The target was a LAGLIDADG DNA endonuclease family protein from Actinomycetes. Its site comprised neighboring helices, a loop running into a β-strand, the N-terminal segment and part of the C-terminal tail. The binder was a nanobody, numbered sequentially along its chain, as was the target.

Target sequence: MIATATRDDVIWLAGLLEGEGAFDLQRGRYPRVRVAMTDRDVIGRAATLFGVSVRLSLKPAPHKAMWHAECQGPKAEAVMRSILPHMGARRSARIAEILGHAPKTDKAPPSISRPPGLPLA

Starting nanobody sequence: EVQLVESGGRLVRTGGSLRLSCAASGDLSNIVSVGWFRQAPGKEREVVAEITTALGVTWHADFVKGRFTISRDNAKNTVYLQMNSLKPEDTAVYYCAAGDGLSLPNEYGHWGQGTQVTVSS

Modelled complex:
Amino acid sequence: MIATATRDDVIWLAGLLEGEGAFDLQRGRYPRVRVAMTDRDVIGRAATLFGVSVRLSLKPAPHKAMWHAECQGPKAEAVMRSILPHMGARRSARIAEILGHAPKTDKAPPSISRPPGLPLA
Amino acid sequence: EVQLVESGGRLVRTGGSLRLSCAASGDLSNIVSVGWFRQAPGKEREVVAEITTALGVTWHADFVKGRFTISRDNAKNTVYLQMNSLKPEDTAVYYCAAGDGLSLPNEYGHWGQGTQVTVSS
């Protein structure tokens, strides 16, 4: 069950992000990877590989809602390092530039939830 | 449908070590992360550590950094928390939780029942 990304998953993700991805430094410091599409299934697969949940951005009619997958910091660095061997020259150079500027620090946790029903102690 | 069962909590002395296990079962296809949380009596639940399922990216809270390590065994569908150099303030119920990539963003929607860790002087 706990699914480790396969080589096929990484190559698929590289292809998606070559065409649709955005790579930058959040606040000039932290790697960031973003992708957004109307296709929930595609963005859901990317979000799983990023280790995050999808986010929905609503649009006024007649525009379709936009699904987003985004990660920053260590998650984004891991994505970038995984896909780098499969990226074209322009994206490879951009990723290398980003990774060369990234600090090696821990980040705040992604989220905290309160469970609806804790078991009796 | 996702089930998480923690085990390994017990009474240990200050300075001791303990490994907690979180066994996952059910439909895990949309699980993107697993985290350890803890809650001491009268206190708010806090995140201890996280690991992403696809790329295995880990994060640890500052208060446990260097002492606790999250890890996984994909063959057993199990996530671990290795706890070293235990202190009385680590006394809490420890919960395993899983994040669903297709549910609400940044939420851990699946929780175990918890395992008690007690650290004595």
């Amino acid at each position: 069950m706990i699914a480790t990304a396969t080589r096929d998953d990484v190559i698929w993700l590289a292809g998606l992000l070559e065409g649709e991805g955005a790579f930058d430094l959040q606040r000039g410091r932290y790697p960031r990877v973003r992708v957004a599409m109307t296709d929930r299934d595609v963005i859901g697969r990317a979000a799983t590989l990023f280790g995050v949940s999808v986010r929905l951005s609503l649009k006024p009619a007649p525009h379709k809602a936009m699904w987003h997958a985004e990660c920053q910091g260590p998650k984004a660095e891991a994505v970038m390092r995984s896909i780098l061997p499969h990226m074209g020259a322009r994206r490879s150079a951009r990723i290398a530039e980003i990774l060369g500027h990234a600090p090696k620090t821990d980040k705040a946790p992604p989220s905290i939830s309160r469970p609806p029903g804790l078991p009796l102690a | 449908e996702v089930q998480l069962v923690e085990s390994g909590g017990r009474l240990v002395r200050t300075g001791g070590s303990l490994r907690l296990s979180c066994a996952a079962s059910g439909d895990l296809s949309n699980i993107v992360s697993v985290g350890w949380f803890r809650q001491a009596p009268g206190k708010e639940r806090e995140v201890v550590a996280e690991i992403t399922t696809a790329l295995g990216v880990t994060w640890h809270a500052d208060f446990v950094k260097g002492r606790f390590t999250i890890s996984r065994d994909n063959a057993k569908n199990t996530v671990y928390l290795q706890m070293n150099s235990l202190k009385p303030e680590d006394t809490a119920v420890y919960y395993c939780a899983a994040g669903d990539g297709l549910s609400l963003p940044n939420e851990y929607g699946h929780w175990g029942q918890g395992t008690q860790v007690t650290v004595s002087s």

All structures, and the effects of all substitutions, were computed rather than measured. Each design was compared with the parent sequence, meaning the best one up to that point.

Taken as a set, D100T/L102E/S103L in CDR3 appeared neutral for predicted binding. Thr100 kept the backbone hydrogen bond that Asp100 had made to target Ser53. Glu102 lost the backbone hydrogen bond from Leu102 to target Arg40, whereas Leu103, replacing a barely engaged serine, packed against target Trp67. Binder Tyr108 also gained contact with target Ile112. Gains and losses may have cancelled, and the starting sequence remained the parent.

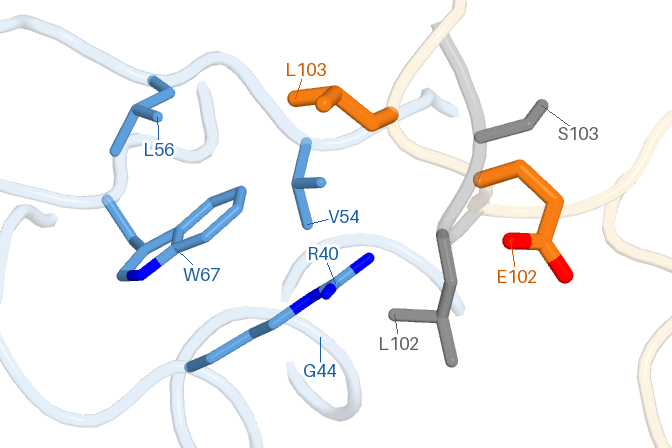
S103L and L102E are shown near target Arg40, Val54 and Trp67, with old side chains in gray, new ones in orange and target residues in blue. Only one of the repeated predictions is pictured each time, with dashes for its possible hydrogen bonds; only those that persist from model to model count as bonds in the text.

Following G101V/L102F, predicted affinity fell sharply relative to the parent sequence. In the parent, both CDR3 positions had bonded through their main chain, Gly101 to the backbone of target Val54 and Leu102 to target Arg40. The variant could not be placed on the target with confidence, so its contacts offered no explanation.

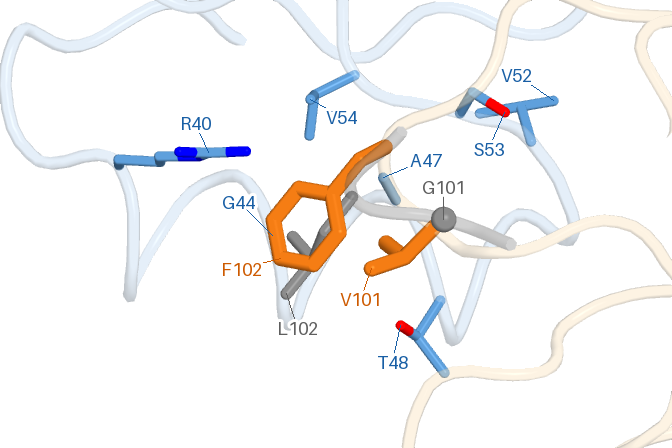
G101V and L102F are overlaid on the parent pose beside target Arg40, Gly44 and Val54.

The L102F/P105D variant was predicted to bind far less avidly than the parent sequence. Binder Pro105 had made no steady target contact, although replacing a proline can loosen a loop. No reliable complex emerged, and that possibility could not be separated from the effect of the aromatic ring at 102.

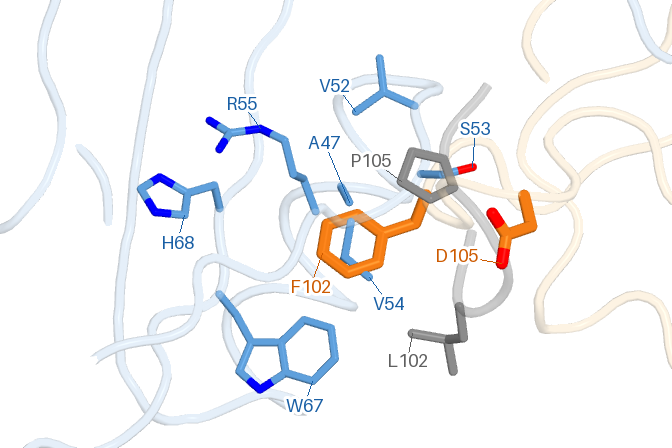
L102F and P105D are superimposed on the parent pose near target Ser53, Val54 and Trp67.

Taken together, A54V/G101S/E107D appeared to disfavor modelled binding strongly. Ala54 in CDR2 had formed a main-chain hydrogen bond with target Ala5 and rested against target Leu49, while binder Glu107 had only grazed target Ser113. A branched valine may have crowded the space around position 54, but the variant's placement was uncertain and no substitution was isolated.

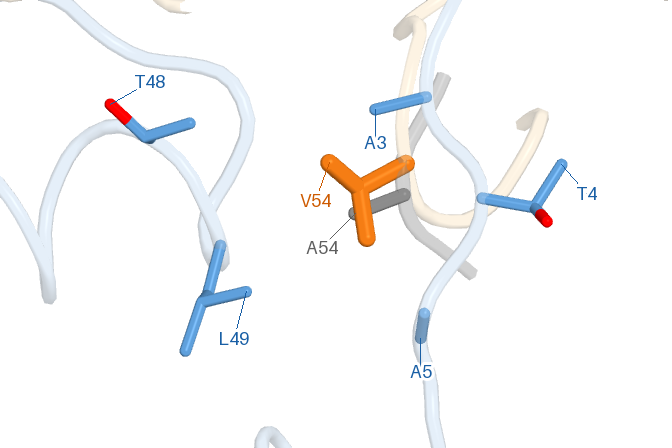
A54V is shown with target Thr4, Ala5 and Leu49.

With V32I/E50R/L102Q, computed affinity dropped far below that of the parent sequence, and no dependable binding mode was found. Val32 in CDR1 had packed against target Thr48, Gly51 and Val52, and Glu50 in CDR2 had formed a salt bridge with target Lys75. Arginine at 50 would set a positive charge opposite that lysine, a plausible contributor to the loss.

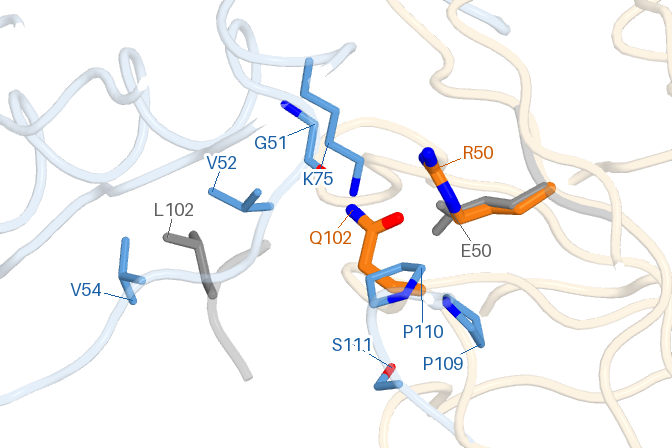
L102Q and E50R are laid onto the parent pose with target Val54, Lys75 and Pro109.

The D100N/G101T variant was expected to bind much more weakly than the parent sequence. These adjacent CDR3 positions had made backbone hydrogen bonds to target Ser53 and Val54. Such bonds need no particular side chain but do depend on loop shape, which the substitutions may have altered. The model was too uncertain to confirm this.

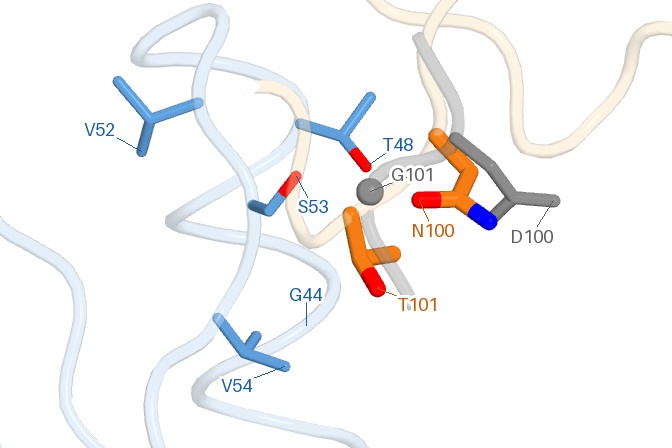
G101T and D100N are overlaid on the parent pose alongside target Val52, Ser53 and Val54.

As a group, L28R/G101S/L102F appeared to favor predicted binding. Arg28 in CDR1 preserved the leucine's packing against target Met1 and added a hydrogen bond to its backbone. Ser101 kept the main-chain bond with target Val54. Phe102 exchanged the backbone bond to target Arg40 for packing against Arg40, Gly44 and Val54, and binder Tyr108 gained contact with target Ile112. A helix glycine leaves a shallow surface that could suit a flat ring. However, Ser101 and Phe102 had each occurred in much poorer designs, so any benefit seemed to depend on context. This design became the parent sequence.

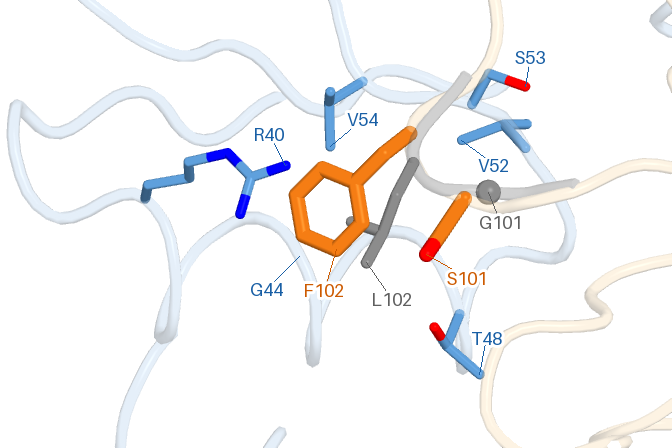
G101S and L102F are shown with target Arg40, Gly44 and Val54.

After F102M/E107I/Y108N, predicted affinity decreased steeply from that of the new parent. The design removed two aromatic CDR3 side chains, Phe102 from the patch around target Gly44 and Tyr108 from target Ile112; Glu107 had only brushed target Pro116. Lost ring packing was a possible cause, though no trustworthy pose was available to show it.

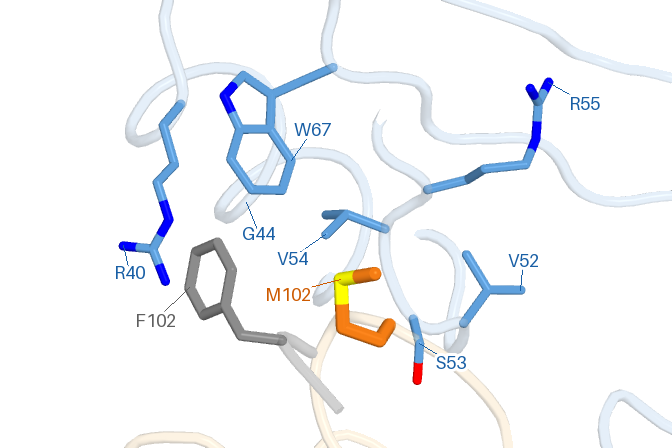
F102M is superimposed on the parent pose near target Arg40, Gly44 and Val54.

The R28L/G99L/S101V variant was predicted to bind far less tightly than the parent sequence and adopted no well-defined position on the target. Restoring Leu28 removed the arginine that had bonded to target Met1. Binder Gly99 had no steady contact, but leucine there could have restricted CDR3 just ahead of the bond between position 101 and target Val54. The individual effects remained unresolved.

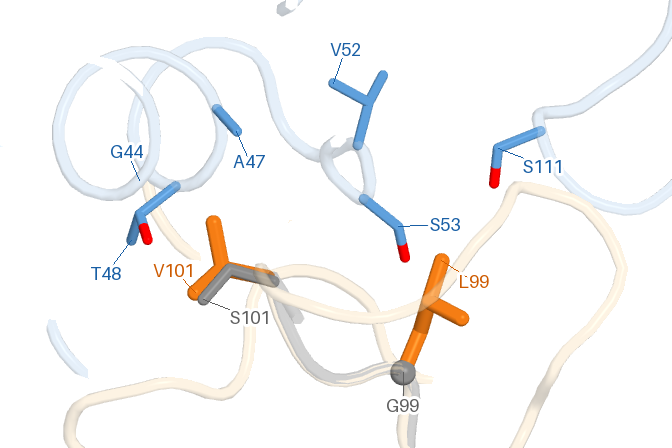
S101V and G99L are laid onto the parent pose beside target Gly44, Ala47 and Ser53.

Taken as a pair, S101G/F102S appeared to disfavor computed binding. Gly101 retained the main-chain bond with target Val54, but Ser102 made only glancing contact with target Arg40, where phenylalanine had covered Arg40, Gly44 and Val54. Binder Asn106 gained packing and a hydrogen bond with target Ser53, which apparently did not compensate for the lost nonpolar surface.

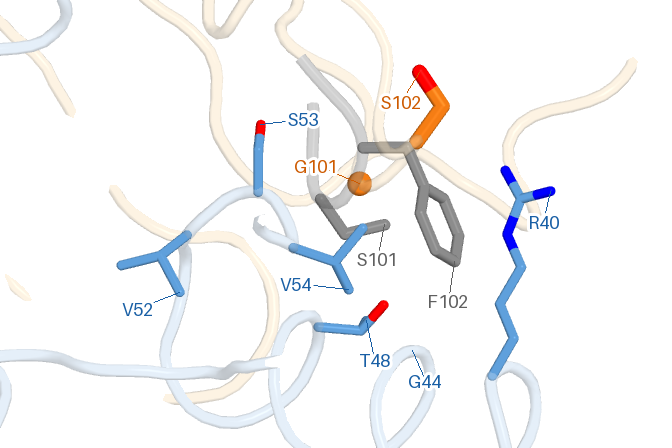
S101G and F102S are shown alongside target Arg40, Gly44, Ser53 and Val54.

Following T53V/F102L/N106S, modelled affinity was greatly reduced from that of the parent sequence. Thr53 in CDR2 had lain against target Ile2, and Asn106 in CDR3 against target Ser111. The substitutions were chemically mild, but they removed a hydroxyl at 53, the ring at 102 and an amide at 106. Without a credible complex, it was unclear which mattered.

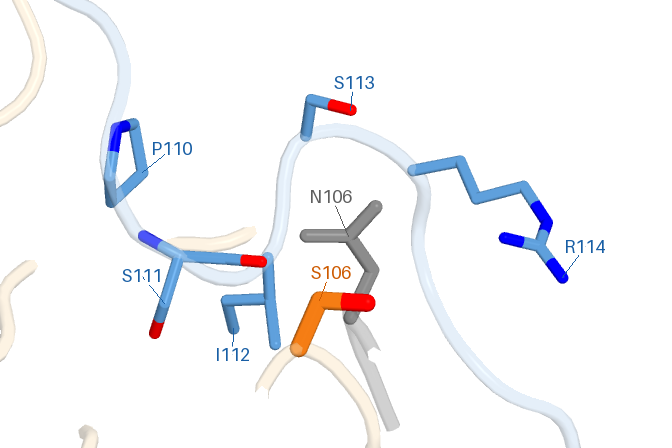
N106S is overlaid on the parent pose near target Pro110, Ser111 and Ile112.

The T52R/L55F variant was expected to bind far less avidly than the parent sequence. In CDR2, Thr52 had packed against target Gly51 and Lys75, and Leu55 against the helical target residues Ala78 and Val79. Both replacements were larger, and arginine would bring positive charge near the lysine. Crowding or repulsion was plausible, although the variant could not be positioned reliably.

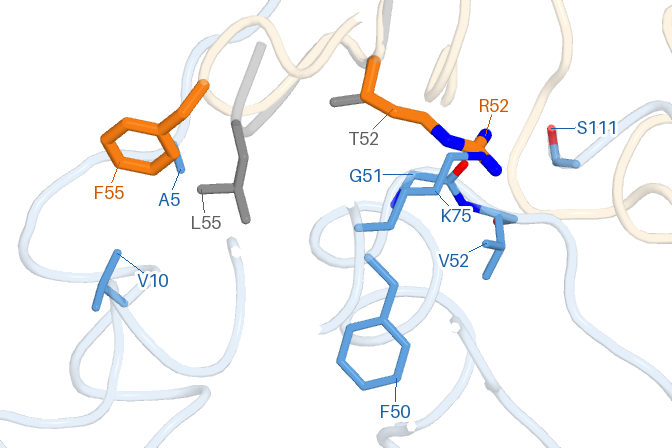
L55F and T52R are superimposed on the parent pose with target Phe50, Gly51 and Lys75.

In combination, S101V/P105D appeared to favor predicted binding. Val101 kept the main-chain bond with target Val54 and added packing against target Gly44 and Ala47, small helix residues suited to a compact nonpolar partner. Asp105 made no steady contact, where proline had grazed target Val54, and binder Tyr108 lost its contact with target Ile112. The valine's packing offered the most direct explanation, but it was not isolated, and both substitutions had appeared in much poorer designs carrying Leu28. This design was carried forward as the parent sequence.

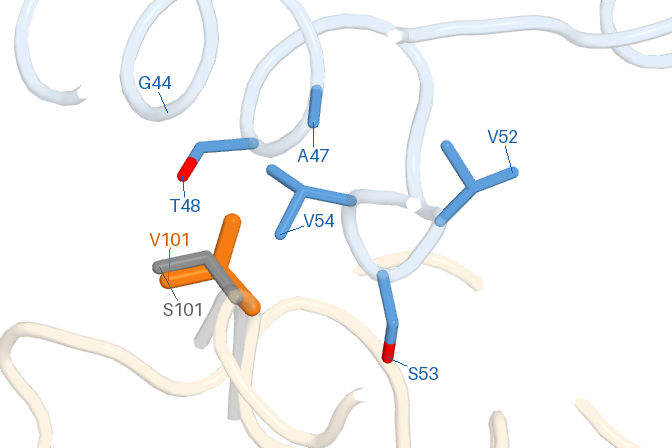
S101V is shown with target Gly44, Ala47 and Val54.

With V32T/V57Y, computed affinity declined sharply from that of the updated parent, and the binding mode became uncertain. Threonine introduced a hydroxyl where binder Val32 had met target Thr48, Gly51 and Val52. Tyrosine added a large ring where binder Val57 had met target Pro74 and Lys75. Either the polarity or the bulk could have disturbed this packing.

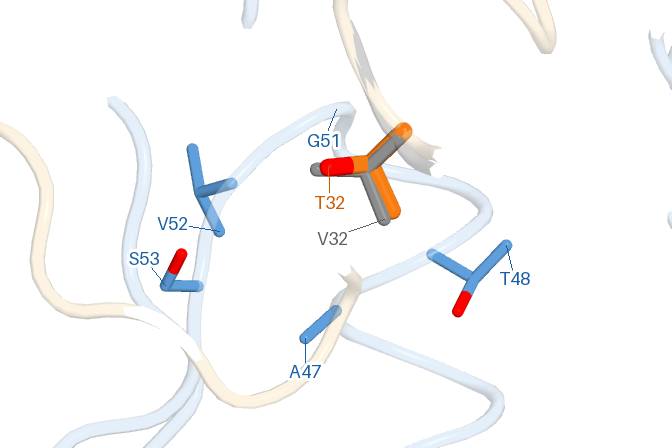
V32T is laid onto the parent pose beside target Thr48, Gly51 and Val52.

The L55F/W59F/E107Y variant was predicted to bind much less avidly than the parent sequence and yielded no reliable complex. Binder Trp59 had scarcely reached target Pro109, and Glu107 had no steady partner, leaving Leu55, against target Ala78 and Val79, as the only well-engaged residue replaced. Both designs containing Phe55 fared badly, suggesting a poor fit for the ring, though neither tested it alone.

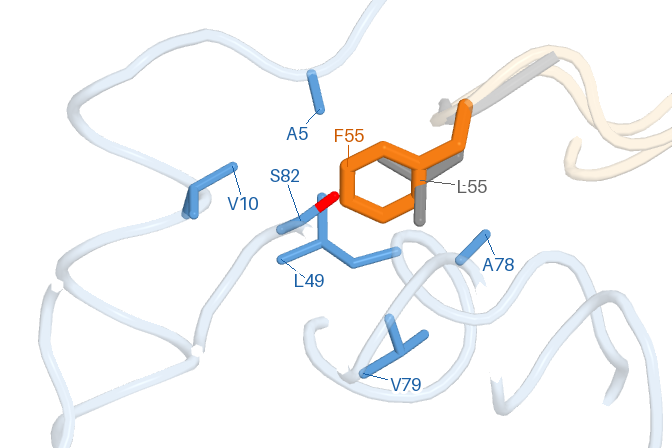
L55F is overlaid on the parent pose near target Ala78, Val79 and Ser82.

The best design overall carried L28R/G101V/L102F/P105D relative to the start. It had a confidently modelled interface and was predicted to bind far better than the starting nanobody.

Final nanobody sequence: EVQLVESGGRLVRTGGSLRLSCAASGDRSNIVSVGWFRQAPGKEREVVAEITTALGVTWHADFVKGRFTISRDNAKNTVYLQMNSLKPEDTAVYYCAAGDVFSLDNEYGHWGQGTQVTVSS

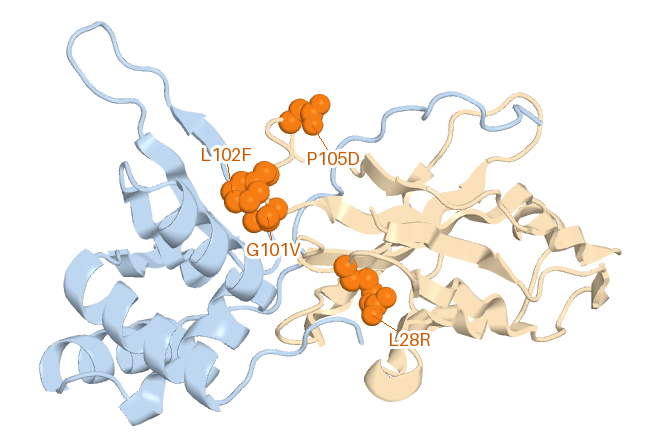
The whole final complex is shown with the target in pale blue, the binder in pale orange and side chains that differ from the start as orange spheres.

Overall, the predictions favored a CDR3 whose backbone at 100 and 101 bonded to target Ser53 and Val54, with a compact nonpolar valine at 101 against target Gly44 and Ala47, an aromatic ring at 102 over target Arg40, Gly44 and Val54, and Leu104 against target Trp67. Val101 and Phe102 fared well only in designs that also carried Arg28, although that arginine was not among the final interface contacts. The predictions therefore supported keeping these residues together with Asp105, rather than treating them as independent gains.

Elsewhere, the favored binder paired acidic Glu50 with target Lys75 and used small or aliphatic side chains for packing: Val32 against target Thr48, Gly51 and Val52, and Thr52, Thr53, Ala54, Leu55 and Val57 across the target's helices, adjoining loop and N-terminus. Framework Asn74 and Asn77 hydrogen-bonded to that N-terminal segment, and framework Trp111 met target Leu118. With the caveat that every substitution was tested alongside others, the predictions argued against positive charge at binder positions 50 and 52, added bulk at 54, 55, 57 or 99, replacement of Val32, and loss of the ring at 102.